# Editing an antibody against ATP synthase subunit F

The starting design is an antibody Fv that sits over a short helix and the neighbouring strands of ATP synthase subunit F from Anaerococcus. All structures and binding effects here are computed, not measured.

Target: MKAKIITNDMSLLLGFRLGGIEGVIVEKENEISENFQKLAKEKDLALIIFSKFCYEKIKKEVEDYRVDNATPLVVVLD

Starting design: VH: QITLKESGPTLVKPTQTLTLTCTFSGFSLGTDVVIVSWIRQPPGKALEWLASILVNDFKVYNPSLKSRLTVTKDTSKNQVVLTMTNMDPVDTATYYCARFGYDKKLYWGQGTLVTVSS VL: DIQMTQSPSSLSTSVGDRVTITCRASQDIKYYLAWYQQKPGKAPKLLIYDASNLQSGVASRFSGSGSGTDFTFTISSLQPEDVATYFCQQFYSRPRTFGQGTKLEIK

Structure prediction before any mutation:
């Protein structure tokens, strides 16, 4: 079972990396969306963690995906 | 004041199970914490990450130690617990808990020295 | 596992001197390296992340450089309060591993 973080905030990324959780720094909506789509299709990924900034950029896309898909779970940090 | 305090035995015999508790003060583990990590440092040696537990109870373990480690949290007691089985003298170290919260700040406990010897 | 080797293991120098500490990774970790300061009896404090980026609130005399396998941490002018042990950590892959530390003292 894996978790990944999608964030624009280096401090968040470093806190998670200390705790063994990998992630990406992205700010542009298309990059956030690409990373979300890629991670959502990973078989072993149980959780995607978003910074609020990143989540709000693609909120509808994430919510629409979750209507039909129980995994991965999504946590928004704020 | 946000503080973390590690507690547990300071002396453990080989083969015994170590149980360490990290107690949080100044905030709520249930609402204010994103990730808690356990990290150890053998005397005079490098820090080694052991395990982490996330806000939604998701757990990540150091692969080389995974079979020996269990991390849990109890939000009602504001505590995170590490259990490490089959202790050996090479496991002698200072054990730290560290917390990253929604305030985006990393706090470490003072650490507790655990000695493993006959 | 990625082994992190620091050099030197200890260093004694004078206030105002330039201090250089190196960290070598056993394989390419790109720029995914952090530097920590640990004072006696205290938990580590993050100084530098992604090899060269200064953490907020950290004095500008601290700096880092390097990529791939060879990394350098520098204190441009040593101050009395900089007496500590300094560690590197890679966060390129699991497990996250640390260097063995460099103990810095003042003559």
């Amino acid at each position: 079972m894996k978790a990944k973080i999608i964030t624009n905030d280096m401090s968040l990324l470093l806190g998670f990396r200390l705790g063994g959780i990998e992630g990406v720094i992205v700010e542009k909506e298309n990059e956030i969306s690409e990373n979300f789509q890629k991670l959502a299709k990973e078989k072993d990924l149980a959780l995607i963690i978003f910074s609020k900034f990143c989540y709000e950029k693609i909120k509808k896309e994430v919510e629409d995906y979750r209507v039909d898909n129980a995994t991965p779970l999504v946590v928004v940090l704020d | 004041q946000i503080t973390l305090k590690e507690s547990g035995p300071t002396l453990v015999k080989p083969t015994q199970t170590l149980t360490l508790t990290c107690t949080f003060s100044g905030f709520s583990l249930g609402t204010d914490v994103v990730i808690v990590s356990w990290i150890r440092q053998p005397p005079g040696k490098a820090l080694e990450w052991l395990a982490s537990i996330l806000v939604n109870d998701f757990k990540v373990y150091n692969p080389s130690l995974k079979s020996r480690l269990t991390v849990t949290k109890d939000t009602s007691k504001n505590q995170v617990v590490l259990t490490m089985t089959n202790m050996d003298p090479v496991d002698t170290a200072t054990y730290y808990c560290a917390r990253f919260g929604y305030d985006k700040k990393l706090y470490w406990g003072q650490g507790t020295l655990v000695t493993v010897s006959s | 596992d990625i082994q992190m080797t620091q050099s030197p293991s200890s260093l004694s120098t004078s206030v105002g001197d330039r201090v250089t500490i190196t960290c070598r990774a056993s394989q390419d970790i790109k720029y995914y390296l952090a530097w920590y300061q640990q004072k006696p009896g205290k938990a580590p404090k993050l100084l530098i992340y992604d090899a060269s980026n200064l953490q907020s609130g950290v004095a500008s005399r601290f700096s880092g450089s390097g990529s791939g396998t060879d990394f350098t941490f520098t204190i441009s002018s040593l101050q009395p309060e900089d007496v500590a042990t300094y560690f590197c950590q890679q966060f390129y892959s699991r497990p996250r591993t640390f260097g063995q530390g460099t103990k810095l003292e003042i003559k």

Numbering runs sequentially along each chain. Binder residues carry a VH or VL prefix, and unprefixed residues belong to the target.

The target helix runs from M10 to G19. VL meets it at M10, L14 and R17, while VH covers L12, G15, F16, L18 and G19. CDR-H2 reaches across to strand residues including L47 and V75, and VH K104 forms a salt bridge with D9. Each variant is built on the current lead, initially this design, and compared with it.

## 1. VL F91G/R96W

Can I order VL F91G/R96W without worrying about losing binding? No, binding is predicted to drop.

In CDR-L3, VL F91 rests against L14 and R17, and VL R96 hydrogen bonds to the R17 backbone. Glycine removes one ring and tryptophan adds a larger one nearby. The variant cannot be placed reliably, so its contacts offer no explanation.

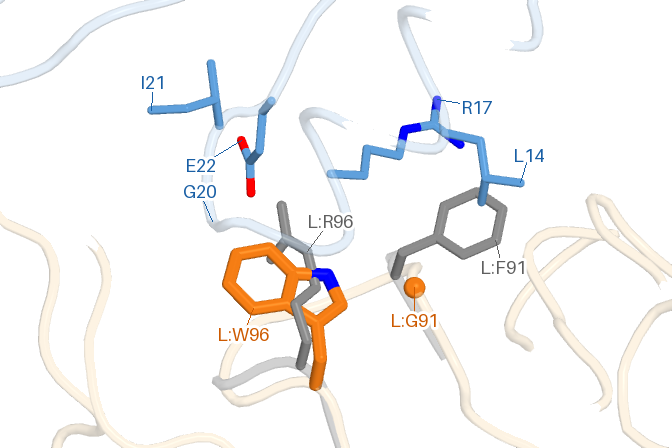
VL F91G/R96W near L14, R17 and E22, with old side chains gray, new ones orange and target residues blue. Throughout, dashed lines are the polar contacts of just the one model drawn; only those that persist from model to model count as bonds in the text.

## 2. VH S52R/V60L with VL F91N

Does the VH S52R/V60L plus VL F91N variant hold the target more tightly? Seemingly not; its modelled grip loosens.

In CDR-H2, VH S52 hydrogen bonds to the G19 backbone, while VH V60 only grazes G20 and I21. Arginine may disrupt that bond, and asparagine lacks the broad surface of VL F91. Without a dependable pose, both explanations remain guesses.

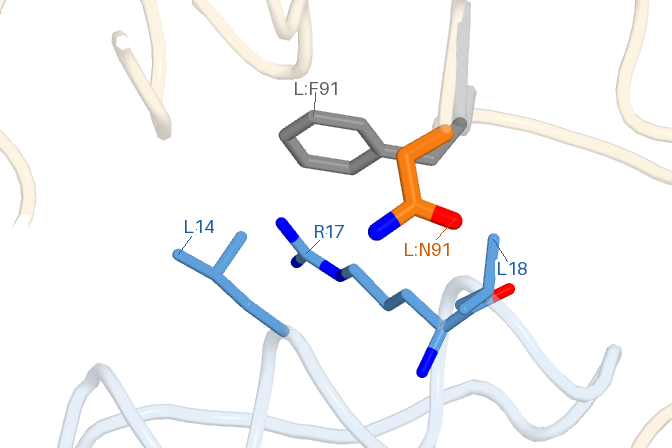
VL F91N laid onto the earlier design's pose, beside L14, R17 and L18.

## 3. VH S52R/Y102F with VL R96E

Is VH S52R/Y102F with VL R96E harmful or helpful? Harmful, the prediction suggests.

Two side chains that bond to the target backbone are replaced together. VH Y102, which lies against L77 and D78 from CDR-H3, also loses its hydroxyl. The new arrangement is too uncertain to show which change matters.

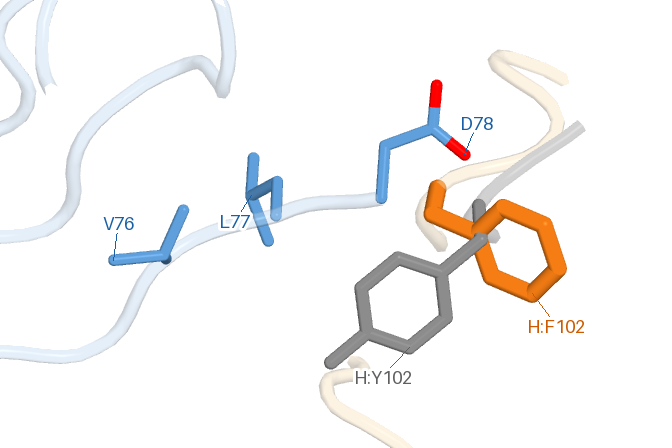
VH Y102F beside V76, L77 and D78.

## 4. VH V34L/Y102E with VL R96V

Does VH V34L/Y102E with VL R96V make the antibody bind better? Yes, predicted binding goes up, and this becomes the current lead.

VH L34 in CDR-H1 keeps valine's contacts with F16 and L77, while VH E102 lets go of L77 and D78. VL V96 trades arginine's backbone bond for nonpolar contact with L18. Elsewhere, VL Y31, VL Y32 and VL L46 pick up M10, L13 and L14, respectively. Better coverage of the helix may explain the gain, though no single edit can claim it.

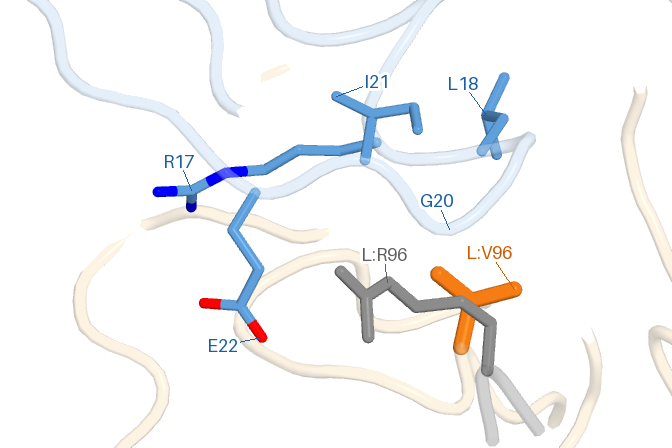
VL R96V beside R17, L18 and G20.

## 5. VH I35Q with VL D50M

Does VH I35Q with VL D50M make this binder stickier? No, it is predicted to be less sticky.

VH I35 in CDR-H1 touches F16 and G19. Glutamine keeps F16 and bonds to the G15 backbone, but gives up G19. In CDR-L2, VL M50 meets M10 as aspartate does, while VL Y31 loses it. Burying a polar amide may cost more than its hydrogen bond returns.

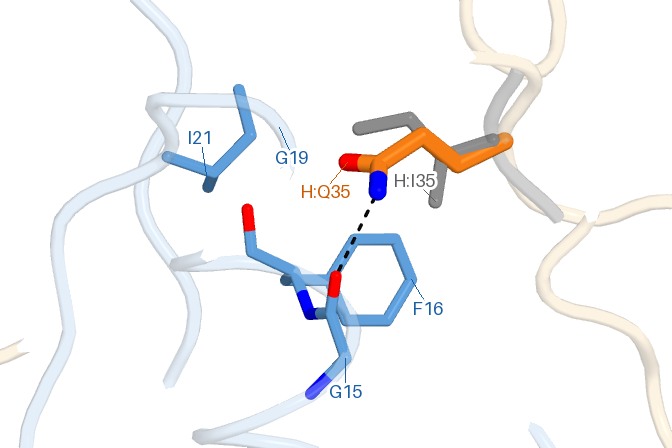
VH I35Q among G15, F16, G19 and I21.

## 6. VH L54E/L106I with VL Y31F

Can I make VH L54E/L106I with VL Y31F without sacrificing binding? No, binding is expected to fall.

VH L54 nestles against F16 and I21, and glutamate retains only I21. VH I106 preserves leucine's contact with L18, while VL F31 eases away from M10. A few contacts form elsewhere, but a charge on this hydrophobic patch plausibly outweighs them.

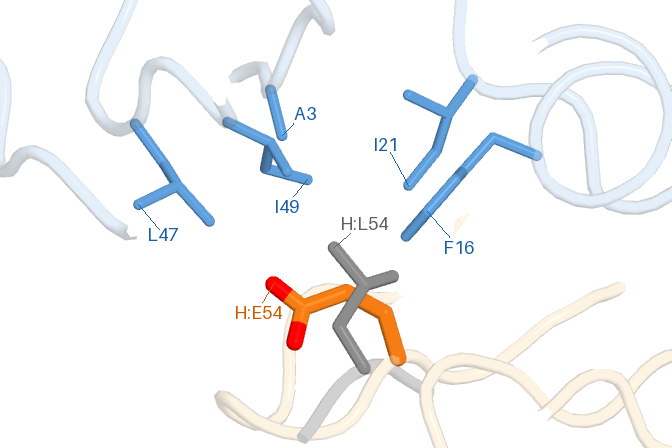
VH L54E near F16, I21, L47 and I49.

## 7. VH F100V with VL Y49H

Does the VH F100V plus VL Y49H variant hold on more tightly? Seemingly not; its computed grip weakens.

VH F100 in CDR-H3 covers L12 and G15, whereas valine reaches only G15. In the framework, VL H49 keeps L14 and adds M10, but the D9 salt bridge disappears, as do other VL contacts with M10 and L13. Glycine leaves an open patch on a helix, which a broad ring may cover best.

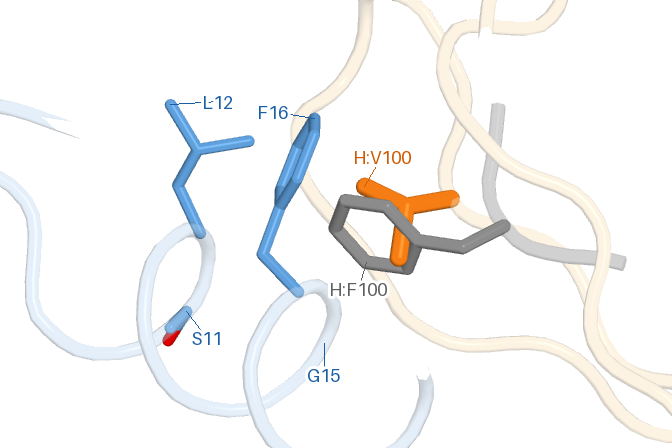
VH F100V beside L12, G15 and F16.

## 8. VH F100P with VL Y92Q

Is VH F100P with VL Y92Q harmful or helpful? Apparently harmful to predicted binding.

Proline also keeps G15 and loses L12, and it may reshape the loop. VL Y92 only brushes R17 and E22, and glutamine brushes E22 alone. Farther off, VH F58 loses M1, K2 and A46, suggesting a shift in how the antibody sits.

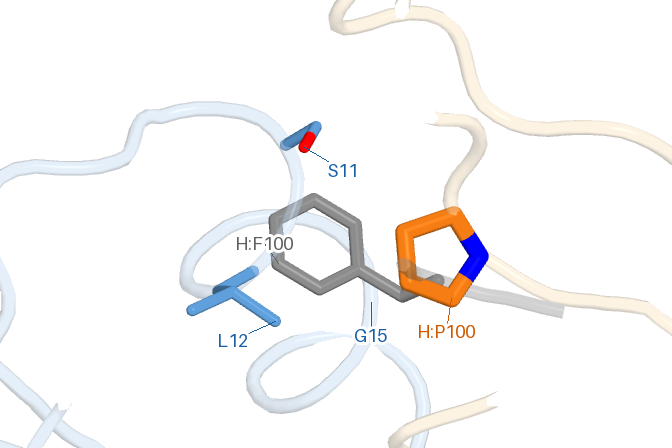
VH F100P near S11, L12 and G15, with the old binder laid onto the new pose.

## 9. VH S52N/L54M/F100D

Does VH S52N/L54M/F100D improve binding? No, predicted binding is far worse.

These edits replace the serine bonded to G19, the leucine on F16 and I21, and the ring over L12 and G15. No trustworthy pose emerges. Aspartate on a nonpolar stretch of helix is a reasonable suspect, but its effect is not isolated.

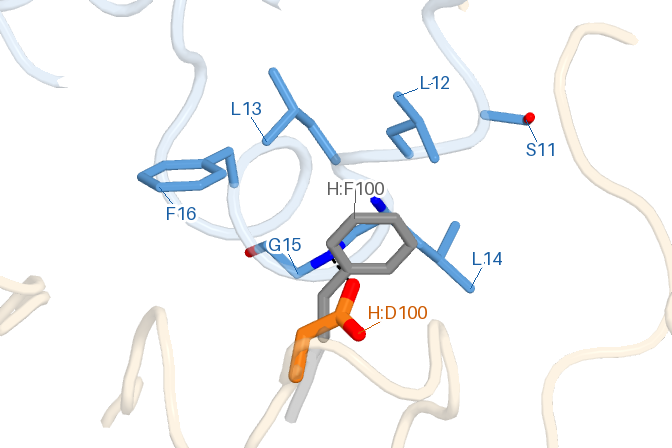
VH F100D beside the helix from S11 to F16.

## 10. VH S37H/S52H with VL Q89W

Does VH S37H/S52H with VL Q89W make the antibody stickier? No, it is modelled as far less sticky.

VH S37 and VL Q89 both skim L18, and VH S52 touches and bonds to G19. Three larger rings may overcrowd this end of the helix, although the variant's placement is too uncertain to confirm that.

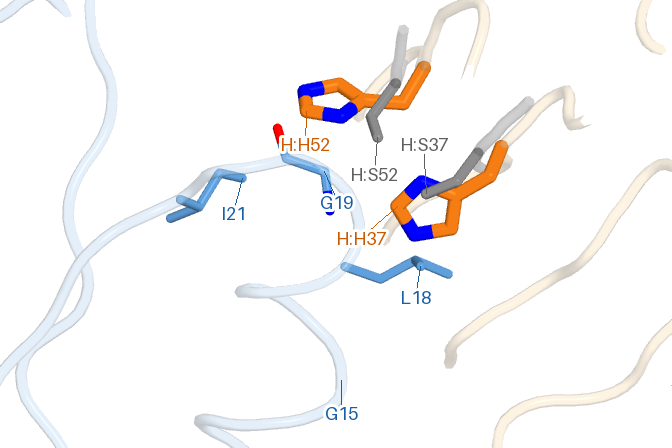
VH S37H/S52H around G15, L18, G19 and I21.

## 11. VH L54I with VL Y92D/V96W

Can I order VH L54I with VL Y92D/V96W and expect to keep binding? No, the prediction is a drop.

VH I54 keeps I21 and exchanges F16 for L47 and I49. VL D92 stays peripheral, while VL W96 keeps L18, adds R17 and G20, and bonds to the R17 backbone. However, the contacts with M10, L13 and L14 gained in variant 4 vanish. The local gains may come at the expense of fit along the helix.

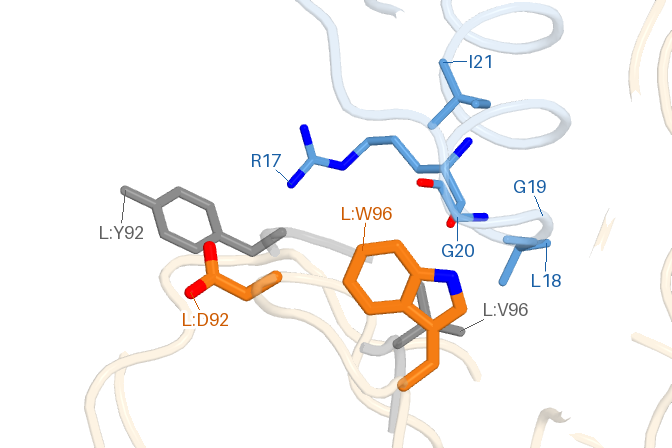
VL Y92D/V96W beside the stretch from R17 to I21.

## 12. VH S52L with VL S93K

Does the VH S52L plus VL S93K variant grip more tightly? Seemingly not; its predicted grip stays similar, and the current lead stands.

VH L52 gives up the G19 hydrogen bond and leans on I21, while VL K93 loses serine's faint touch on E22. VH W49 leaves G19 and G20, but VL Q89 and VL F91 engage L18. These changes may cancel out, and the serine's bond appears replaceable.

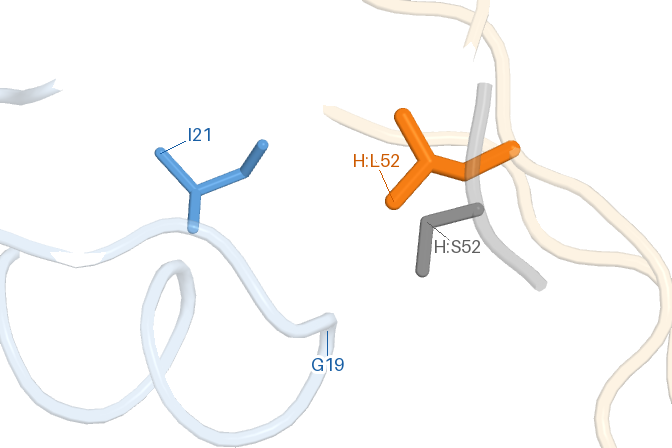
VH S52L beside G19 and I21.

## 13. VH N56I with VL R94S

Is VH N56I with VL R94S harmful or helpful? Helpful, by prediction, so both edits join the current lead.

VH N56 in CDR-H2 hardly reaches L47 and V75, whereas isoleucine settles against both. In CDR-L3, VL R94 touches G20 and makes a backbone hydrogen bond to E22; serine simply rests against E22. VL A34 also gains L14. A better hydrophobic match to the strands is a plausible reason, but either edit could contribute.

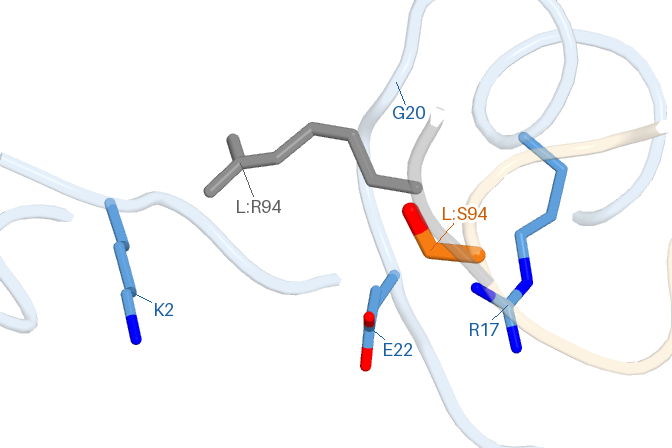
VL R94S among K2, R17, G20 and E22.

## 14. VH E102Y with VL F91Y

Does VH E102Y with VL F91Y make the antibody bind better? Yes, predicted binding rises sharply, and both edits carry forward.

The restored VH Y102 only skims L77 and D78, much as glutamate skims D78. VL Y91 keeps L14 and R17, exchanges M10 and L13 for L18, and makes a backbone hydrogen bond to R17. VL Y32 gains R17, VL S94 bonds to the G20 backbone, and VH K104 reaches S11, though some VH contacts around the helix end are lost.

The gain may reflect better seating of CDR-L3, removal of a negative charge near D78, or both.

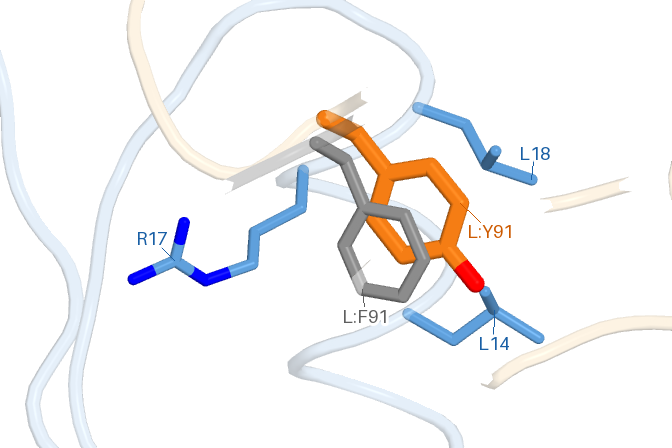
VL F91Y near L14, R17 and L18, with the old binder laid onto the new pose.

## 15. VH F100V with VL Y32A

Does VH F100V with VL Y32A make this binder stickier? No, it is predicted to be much less sticky.

Valine still touches G15, but alanine in CDR-L1 scarcely reaches R17, where VL Y32 lies. VL Y92 loses its backbone bond to R17, and VL Y91 loses L18. Removing two rings probably weakens support along the helix, despite some new VH contacts.

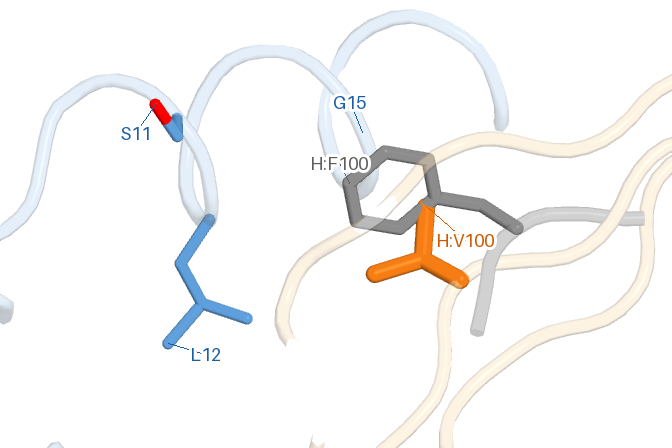
VH F100V beside S11, L12 and G15.

## 16. VH S52K/F100N

Can I order VH S52K/F100N without risking binding? No, computed binding falls steeply.

VH K52 touches G19 without serine's hydrogen bond, and VH N100 replaces the ring's contact on G15 with a bond to its backbone. VL S94 loses its bonds to G20 and E22. A new polar bond seems a poor substitute for aromatic coverage, though lysine may share the blame.

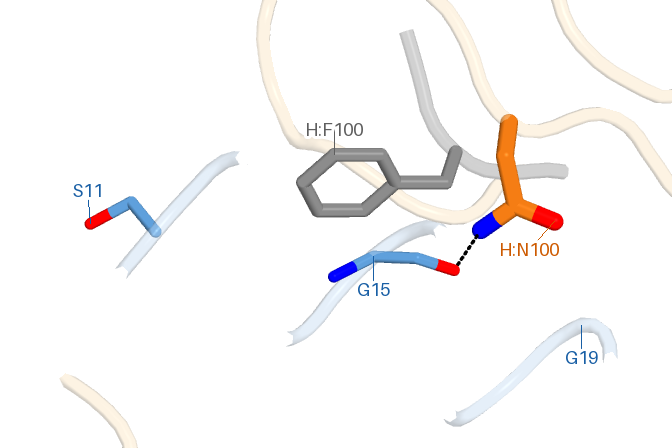
VH F100N near S11, G15 and G19.

## 17. VH Y102V with VL Y31V

Does the VH Y102V plus VL Y31V variant hold the target more tightly? Seemingly not; its modelled grip is about the same, and neither edit is kept.

VH V102 loses tyrosine's light touch on L77 and D78, and VH L34 slips off L77. VL position 31 has no lasting contact with either side chain. Both tyrosines appear dispensable in this setting.

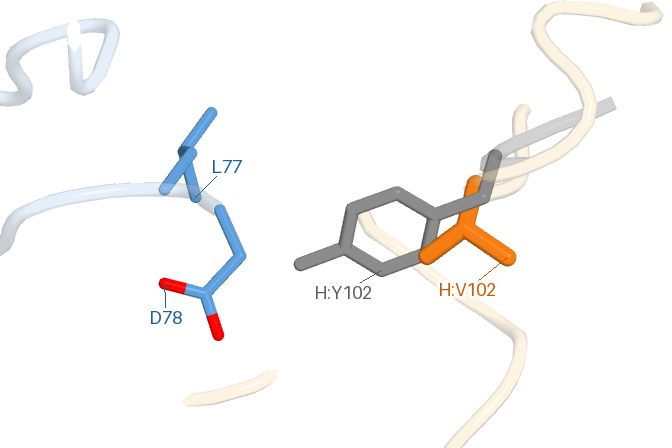
VH Y102V beside L77 and D78.

## What this target wants

The best design is variant 14, predicted to bind far better than the start. It carries VH V34L/N56I and VL F91Y/R94S/R96V, with VH position 102 back at its original tyrosine.

Final design: VH: QITLKESGPTLVKPTQTLTLTCTFSGFSLGTDVLIVSWIRQPPGKALEWLASILVIDFKVYNPSLKSRLTVTKDTSKNQVVLTMTNMDPVDTATYYCARFGYDKKLYWGQGTLVTVSS VL: DIQMTQSPSSLSTSVGDRVTITCRASQDIKYYLAWYQQKPGKAPKLLIYDASNLQSGVASRFSGSGSGTDFTFTISSLQPEDVATYFCQQYYSSPVTFGQGTKLEIK

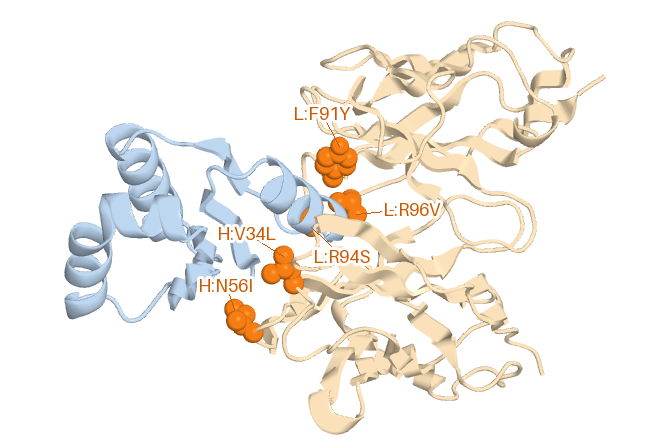
The final complex, with the target pale blue, the binder pale orange and side chains that differ from the start as orange spheres.

The predictions favor hydrophobic side chains across F16 and the adjoining strands: VH L34 on F16 and L77, VH L54 on F16 and I21, and VH I56 on L47 and V75, with VH F58 covering the N terminus. Along the helix they favor aromatic rings, with VH F100 over G15, VL Y49 on L14, and VL Y32 and VL Y91 around R17.

The favored polar contacts largely involve backbone atoms at the helix end, where VH S52 and CDR-L3 bond to the stretch from R17 to E22. VH K104 supplies a positive partner for D9.

Because every variant combines edits, the cautions apply to combinations. The predictions disfavor those that remove the ring at VH 100 or VL 91, put polar or charged groups at VH 35 or VH 54, place larger polar residues at VH 52, or introduce tryptophan at VL 89 or VL 96. The edge positions VH 102 and VL 31 appear more forgiving.